Antibody Fv design against a core-binding (CB) domain-containing protein from Fodinibius

Target sequence: MAQSPLLSKMRTEIRRQQYSYFTERAYIKWVVQFVKYHNMQHPSELDEEDVLRFLIYLEENKEYSLPIQKQALCALLFLYDRILNKPLKTLSRPQVFES

Starting Fv: VH: QVQLVQSGAEVKKPGSSVKVSCKASGGSISDHEVSWVRQAPGQGLEWMGWIMPDLGEINYAQKFQGRVIITADESSNTAYMELNSLKSEDTAVYYCAKRGADEVETGGYTRRIIREIWGQGTMVTVSS VL: DIVLTQTPLSLPVSLGDQASISCRSSQSQDDSNGPIYAHWYLQKPGQSPKLLIYKISKRASGVPDRFSGSGSGTDFTLKISRVEAEDLGVYFCSQQASTSEITFGAGTKLELK

Modelled complex:
Amino acid sequence: MAQSPLLSKMRTEIRRQQYSYFTERAYIKWVVQFVKYHNMQHPSELDEEDVLRFLIYLEENKEYSLPIQKQALCALLFLYDRILNKPLKTLSRPQVFES
Amino acid sequence: QVQLVQSGAEVKKPGSSVKVSCKASGGSISDHEVSWVRQAPGQGLEWMGWIMPDLGEINYAQKFQGRVIITADESSNTAYMELNSLKSEDTAVYYCAKRGADEVETGGYTRRIIREIWGQGTMVTVSS
Amino acid sequence: DIVLTQTPLSLPVSLGDQASISCRSSQSQDDSNGPIYAHWYLQKPGQSPKLLIYKISKRASGVPDRFSGSGSGTDFTLKISRVEAEDLGVYFCSQQASTSEITFGAGTKLELK
């Protein structure tokens, strides 16, 4: 994925929004991990169920804290909303993180 | 409505190379993975590799590593598979296949249903 | 190095029968950093393969609901509730390994008695 047009679009938009370099690195890392978790399927083939399955994996298998899981979700919401123009309506609801 | 049209049948000598083309219409070649799969006469399916241009990724089956080159050219909307150092065992029909996704609204949620389009196949015969 | 073992290799049926085809993967459940998915294809004589089921149980676009997939672990099943003439042909299971390689089973020929 070092020469991914998708990731290049993502870096360009993150910088255009004037997010920090640390946010850029975190968002790119999460998208790469998400794609690798789903066996290199392009994110445009995936939907809300696939994002949820990844978040459950982060909680149950990696035992990441809720703030870290929220960072992953924010990265994926950015990808789907700003880069793919296919917003994830279900996962914007707060109760995903309240349970 | 994506369609994949492959180049015509080829007869090759052992030790030569073949390059099969796979032209997409009704959609972009670069927005999802394109796989190459072959089928020897009377045999099953054998995956050779895929290219995913938007991720900058190419993967080859270990059996073909070093002999196969898969590329995509966005300007012509065409994927290519080149197989080098041909042997008689490489006689097969070679297919390209491209994935896509349809969006469907179900119960207030958007779901993606996979669609996979295959080319018509290209017969490559390797004989002396 | 994943092997997909399909059983049976030949399945004679009458039209209207239920049919069941099994696929077993040699890949361990614990070797995956993500989900392990089986897919199912039908190839009719003289035609390209067609995707029927992906991710174990999801029907591809345009596939009739008489086709269903199930499975867990390394064992996967394709079922046809009522076989129609257009369902005859060779069925292949496939799996994407954690190394991103794709493997096909040897095929199951669904044919009339």

Residues are numbered sequentially along each chain. H: and L: mark the antibody's heavy and light chains, and residues without a prefix belong to the target. All structures and binding effects here are computed, not measured, and may be mistaken.

The site spans the target's N-terminus and the helices and loops from Val35 to Arg53, with Lys86 and Thr90 alongside. In the starting design, CDR-H2 lies against Met1, Ser4, Leu6, Met40 and His42. CDR-H1 and CDR-H3 meet around Glu45, while the light chain reaches Tyr37, Asn39 and the acidic pair Glu49 and Asp50. Each candidate is a mutation of the working design, the best so far, and is compared with it.

Candidate 1. H:E103T, in CDR-H3, leaves predicted affinity about the same. The glutamate packs against Lys86, whereas the shorter threonine only grazes it. Elsewhere H:Ala101 gains contact with Glu45 and H:Arg112 hydrogen-bonds to the Ser44 backbone, which may compensate. The starting design stays.

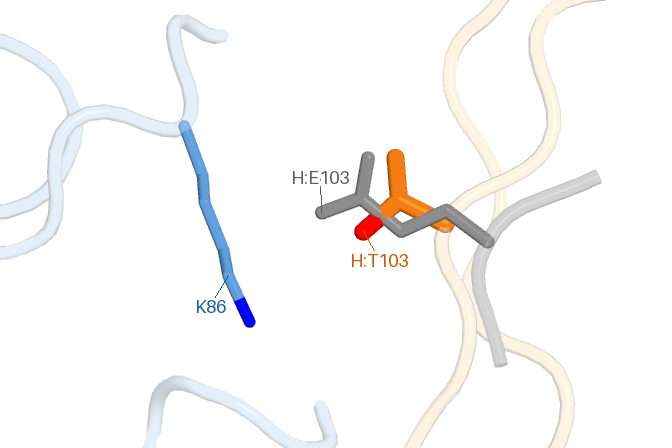
H:E103T beside Lys86, with the old side chain in gray, the new one in orange and target residues in blue. These views use one predicted model apiece and draw its polar contacts as dashes; a bond that most other predictions lack is treated as absent in the text.

Candidate 2. H:E33D, in CDR-H1, is predicted to be tolerated, without a gain, and is not kept. Either acid sits close to the like charge of Glu45. A salt bridge appears between H:Arg111 and Glu49, while H:His32 loses its hydrogen bond to Ser44.

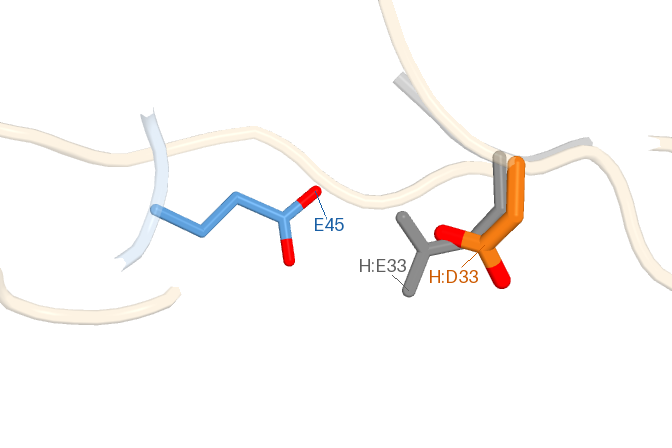
H:E33D beside Glu45.

Candidate 3. With H:R112Y, in CDR-H3, predicted affinity decreases. Arginine packs against Glu45, Asp47 and the like-charged Lys86, and hydrogen-bonds to Leu46 and Asp47. Tyrosine still lies against Asp47 and Lys86 but trades the other contacts for a bond to the Lys86 backbone. Its bulky ring may fit poorly here, and the mutation is dropped.

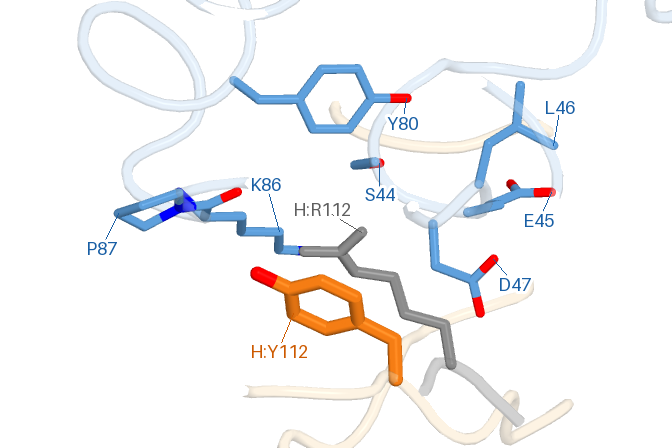
H:R112Y among Glu45, Leu46, Asp47 and Lys86.

Candidate 4. H:G56L, in CDR-H2, comes out behind in the prediction. Glycine only skims the target's N-terminus, while leucine presses against Gln3, Ser4 and Pro5. The H:Asp54 backbone bond to Ser4 and the packing of H:Glu57 on Met1 disappear, suggesting that the added bulk displaces its neighbors. Glycine stays.

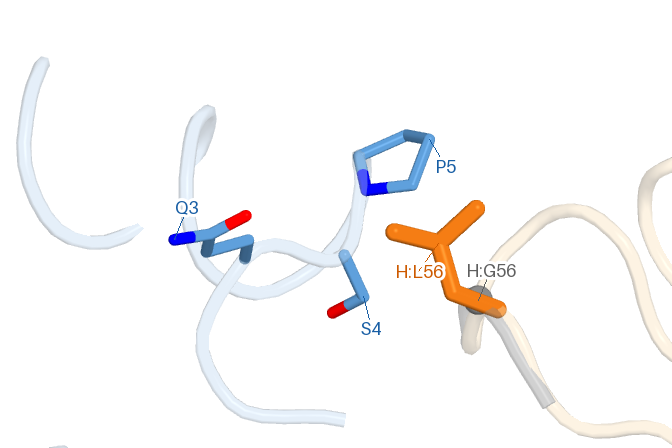
H:G56L beside Gln3, Ser4 and Pro5.

Candidate 5. Predicted affinity increases with H:H32L, in CDR-H1. Histidine hydrogen-bonds to Ser44 and rests on Glu45; leucine gives up that bond but touches both His42 and Glu45. Its shape may suit this spot better, although H:Arg111 also gains a salt bridge with Glu49 and H:Arg112 loses its bond to Leu46. This becomes the working design.

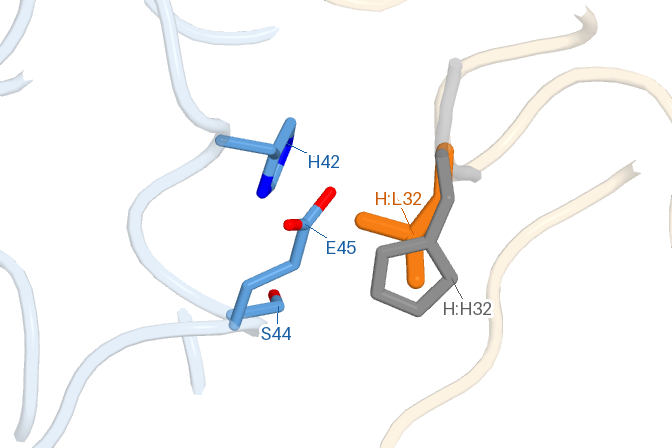
H:H32L with His42, Ser44 and Glu45.

Candidate 6. L:P35V, in CDR-L1, gives a predicted loss and is discarded. Both residues lie against the target's Tyr37 and Arg53 and bond to Asn39 through their backbone, so the local contacts offer no explanation. Proline's rigidity may help hold the loop; elsewhere, the H:Arg111 bridge to Glu49 is lost.

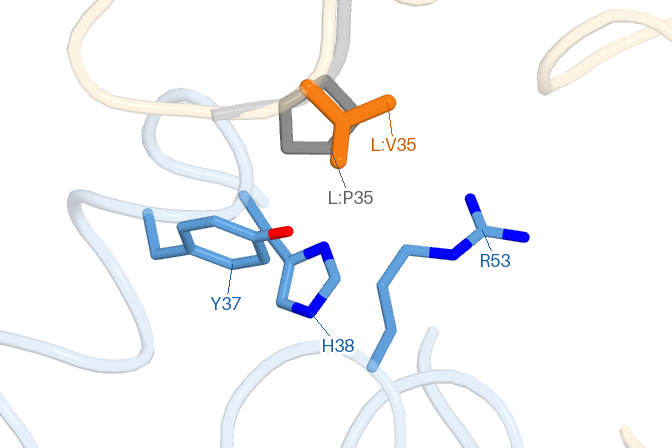
L:P35V beside the target's Tyr37, His38 and Arg53.

Candidate 7. H:L32R is predicted to be severely damaging. Like leucine, arginine packs against His42 and Glu45, and it even restores a hydrogen bond to Ser44. These contacts do not account for the drop, though a long, charged side chain may be hard to accommodate here. Leucine stays.

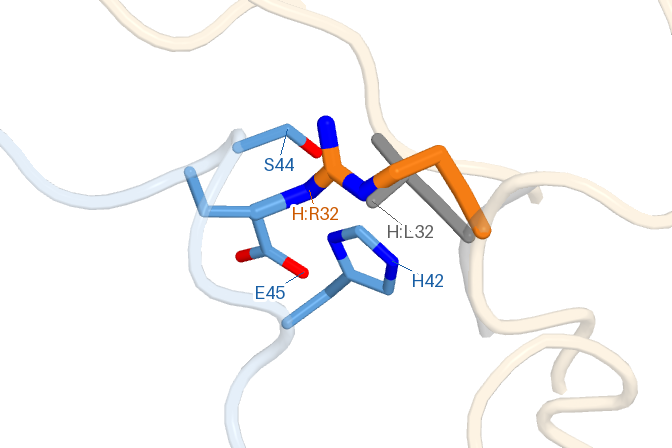
H:L32R with His42, Ser44 and Glu45.

Candidate 8. For H:Y109R, in CDR-H3, the prediction is essentially unchanged. Tyrosine and arginine both just brush Glu48 and Thr90, so the new positive charge finds no firm partner. The H:Arg111 bridge to Glu49 disappears without evident cost, and the mutation is not adopted.

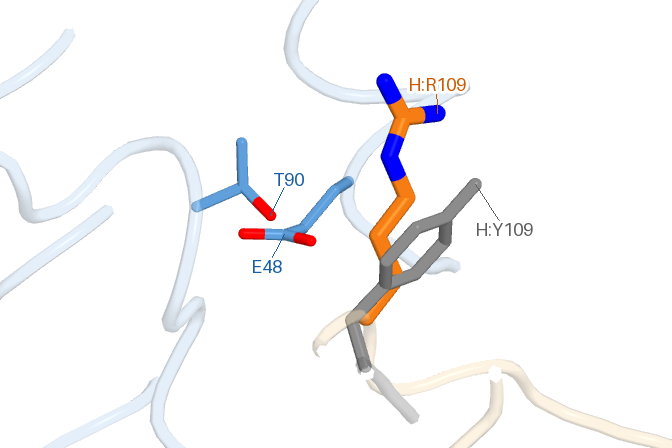
H:Y109R near Glu48 and Thr90.

Candidate 9. L:S100V, in CDR-L3, comes out level in the prediction. Serine makes only glancing contact with Asn39 and Met40, whereas valine settles against Met40. The nonpolar pairing is chemically reasonable but appears to add little, and the working design is unchanged.

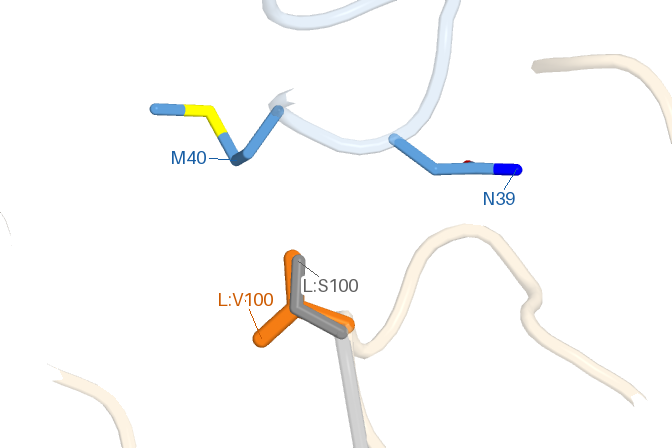
L:S100V beside Asn39 and Met40.

Candidate 10. Predicted affinity decreases sharply with H:L55W, in CDR-H2. Leucine sits against Leu6 and His42; tryptophan keeps Leu6 but contacts Val35 in place of His42. H:Glu57 also stops packing on Met1, and H:Glu103 on Lys86. The ring is probably too large to sit as leucine does, and it is not kept.

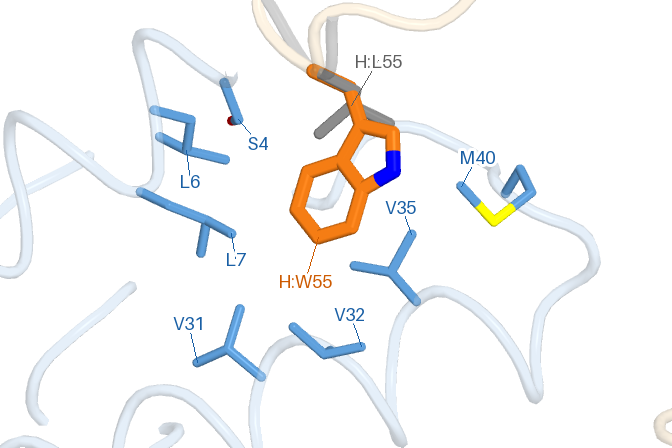
H:L55W among Leu6, Val35 and Met40.

Candidate 11. H:R112A is predicted to be advantageous. Alanine gives up arginine's packing on Glu45, Asp47 and Lys86, but keeps the backbone hydrogen bond to Asp47 and removes the like charge beside Lys86. Tyrosine also removed that charge yet lost the bond and fared worse, so a small residue that preserves the backbone contact seems to be what helps. The working design now carries H:H32L/R112A.

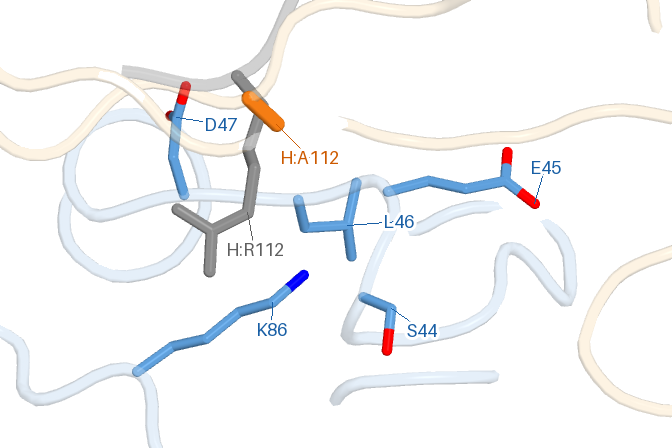
H:R112A with Glu45, Asp47 and Lys86.

Candidate 12. H:D31E, in CDR-H1, makes no clear difference to predicted affinity and is left out. Either acid has only marginal contact with His42, consistent with a position at the rim of the interface.

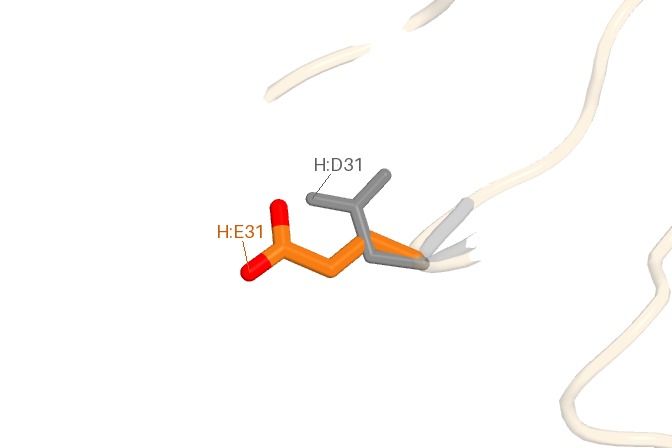
H:D31E, with no target residue close enough to be drawn.

Candidate 13. H:E57W, in CDR-H2, brings a large predicted loss. Glutamate hydrogen-bonds to the Met1 backbone and lies against Met1 and Met40. Tryptophan contacts Val35 and Met40 but lets go of Met1. The new hydrophobic contact apparently cannot replace a polar hold on the N-terminus, so glutamate stays.

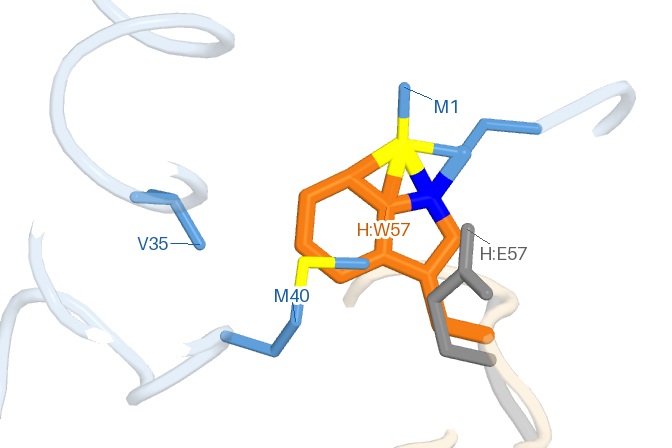
H:E57W with Met1, Val35 and Met40.

Candidate 14. H:D54Q, in CDR-H2, is predicted to be damaging and is dropped. The backbone bonds to Ser4 and Leu6 survive, but glutamine loses aspartate's hydrogen bond to His42 and its packing against Leu6 and His42. The shorter, acidic side chain seems better placed to engage the histidine ring.

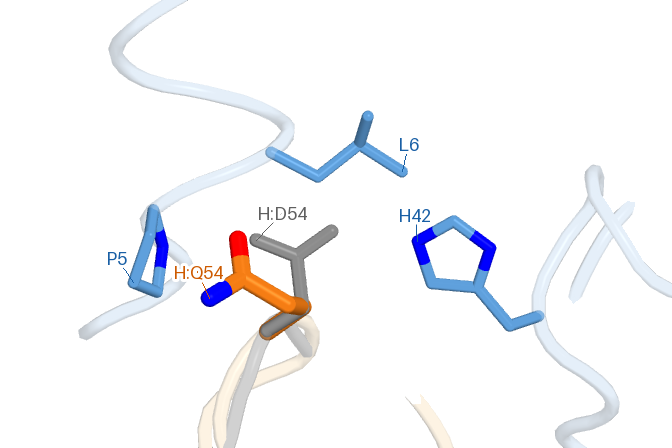
H:D54Q beside Pro5, Leu6 and His42.

Candidate 15. H:R111S, in CDR-H3, falls behind in the prediction. Arginine has only slight contact with Asp47, and serine with Lys86, but the neighboring H:Ala112 loses its backbone bond to Asp47. Arginine may help position the loop, or supply a useful positive charge near this acidic stretch. It is retained.

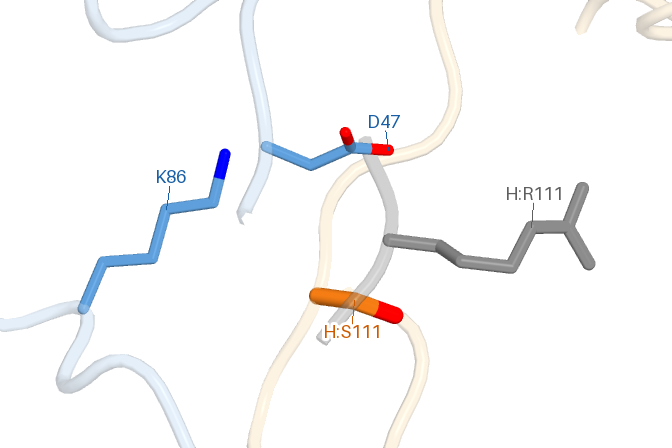
H:R111S near Asp47 and Lys86.

Candidate 16. L:S98K, in CDR-L3, is predicted to be neutral and is not carried forward. Serine grazes Asn39, and lysine finds no lasting contact with the target. L:Tyr37 switches its hydrogen bond from Arg53 to His38, with no evident net effect.

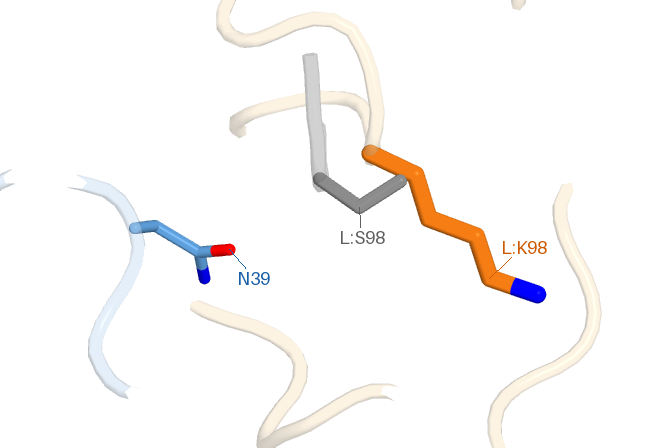
L:S98K near Asn39.

Candidate 17. With H:E33H, predicted affinity decreases steeply. Histidine replaces the like-charge pairing with a hydrogen bond to Glu45, which looks favorable, but H:Leu32 loses its packing on that same residue. Since aspartate was tolerated, the ring may disturb the local fit, or the acid may have a role these contacts do not reveal. Glutamate stays.

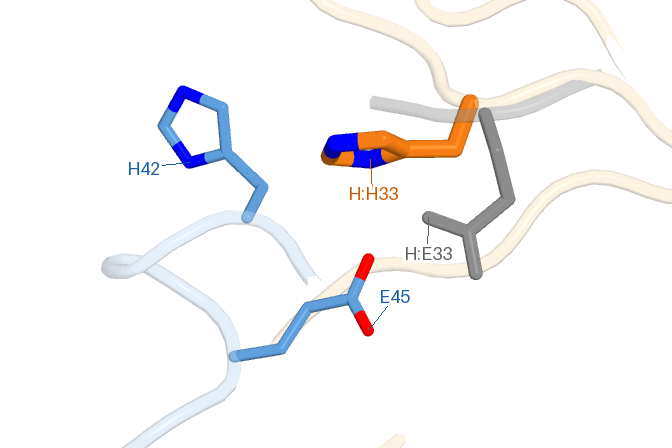
H:E33H beside His42 and Glu45.

Candidate 18. H:L32I comes out far behind in the prediction and is not kept. Isoleucine holds on to Glu45 but loses leucine's contact with His42. Branching closer to the backbone may spoil the fit. Because arginine touches His42 and also fares badly, neither that contact nor hydrophobicity alone appears sufficient.

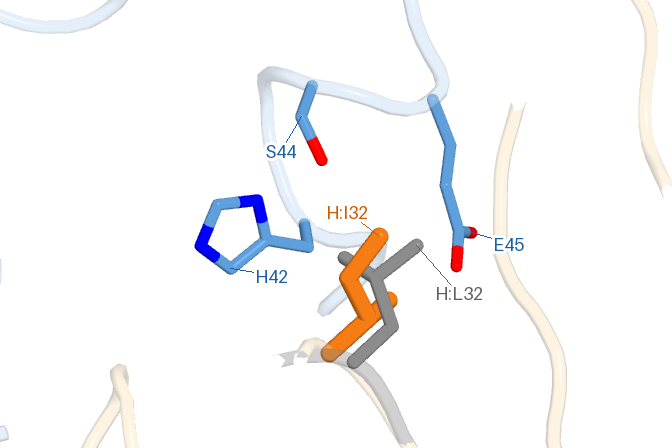
H:L32I with His42, Ser44 and Glu45.

The best design overall is candidate 11, which carries H:H32L/R112A. It comes out ahead of the starting Fv in the prediction, and its interface is modelled with confidence.

Final Fv: VH: QVQLVQSGAEVKKPGSSVKVSCKASGGSISDLEVSWVRQAPGQGLEWMGWIMPDLGEINYAQKFQGRVIITADESSNTAYMELNSLKSEDTAVYYCAKRGADEVETGGYTRAIIREIWGQGTMVTVSS VL: DIVLTQTPLSLPVSLGDQASISCRSSQSQDDSNGPIYAHWYLQKPGQSPKLLIYKISKRASGVPDRFSGSGSGTDFTLKISRVEAEDLGVYFCSQQASTSEITFGAGTKLELK

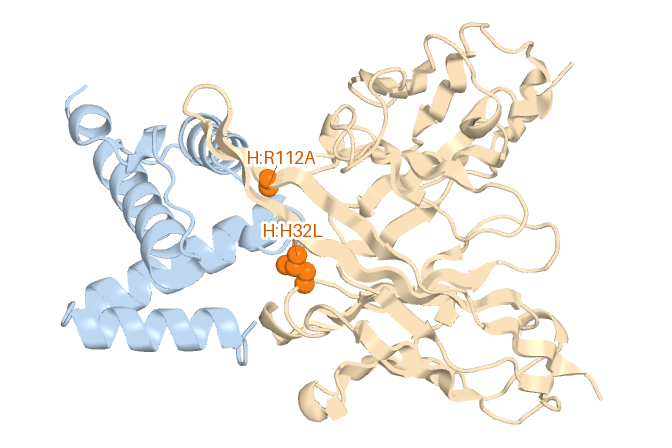
The final complex, with the target in pale blue, the binder in pale orange and the side chains that differ from the start as orange spheres.

Against this target, the predictions favor close fit over extra bulk. CDR-H2 does best with H:Asp54 bonding to Ser4, Leu6 and His42, a medium-sized nonpolar H:Leu55 against His42, an unobstructive H:Gly56, and H:Glu57 holding Met1. In CDR-H1 they favor leucine at H:32, against His42 and Glu45, and an acid at H:33 despite the nearby like charge. In CDR-H3 they favor arginine at H:111 and a small residue at H:112 whose backbone can bond to Asp47. In the light chain, proline is preferred to valine at L:35.

The final model also pairs complementary charges: H:Arg99 with Glu45, H:Glu105 with Lys89, L:Lys55 with Asp50 and L:Lys58 with Glu49. H:Trp50 packs against Met40, and L:Gln96 bonds to Asn39. These positions were not varied, so their contributions are untested. H:31, H:103, H:109, L:98 and L:100 accept the replacements tried, with no predicted gain.

The predictions argue against larger side chains at H:54 through H:57, arginine or isoleucine at H:32, histidine at H:33, serine at H:111 and tyrosine at H:112. A new hydrogen bond or packing contact is not enough to improve predicted affinity, particularly when a neighbor loses its hold on the target.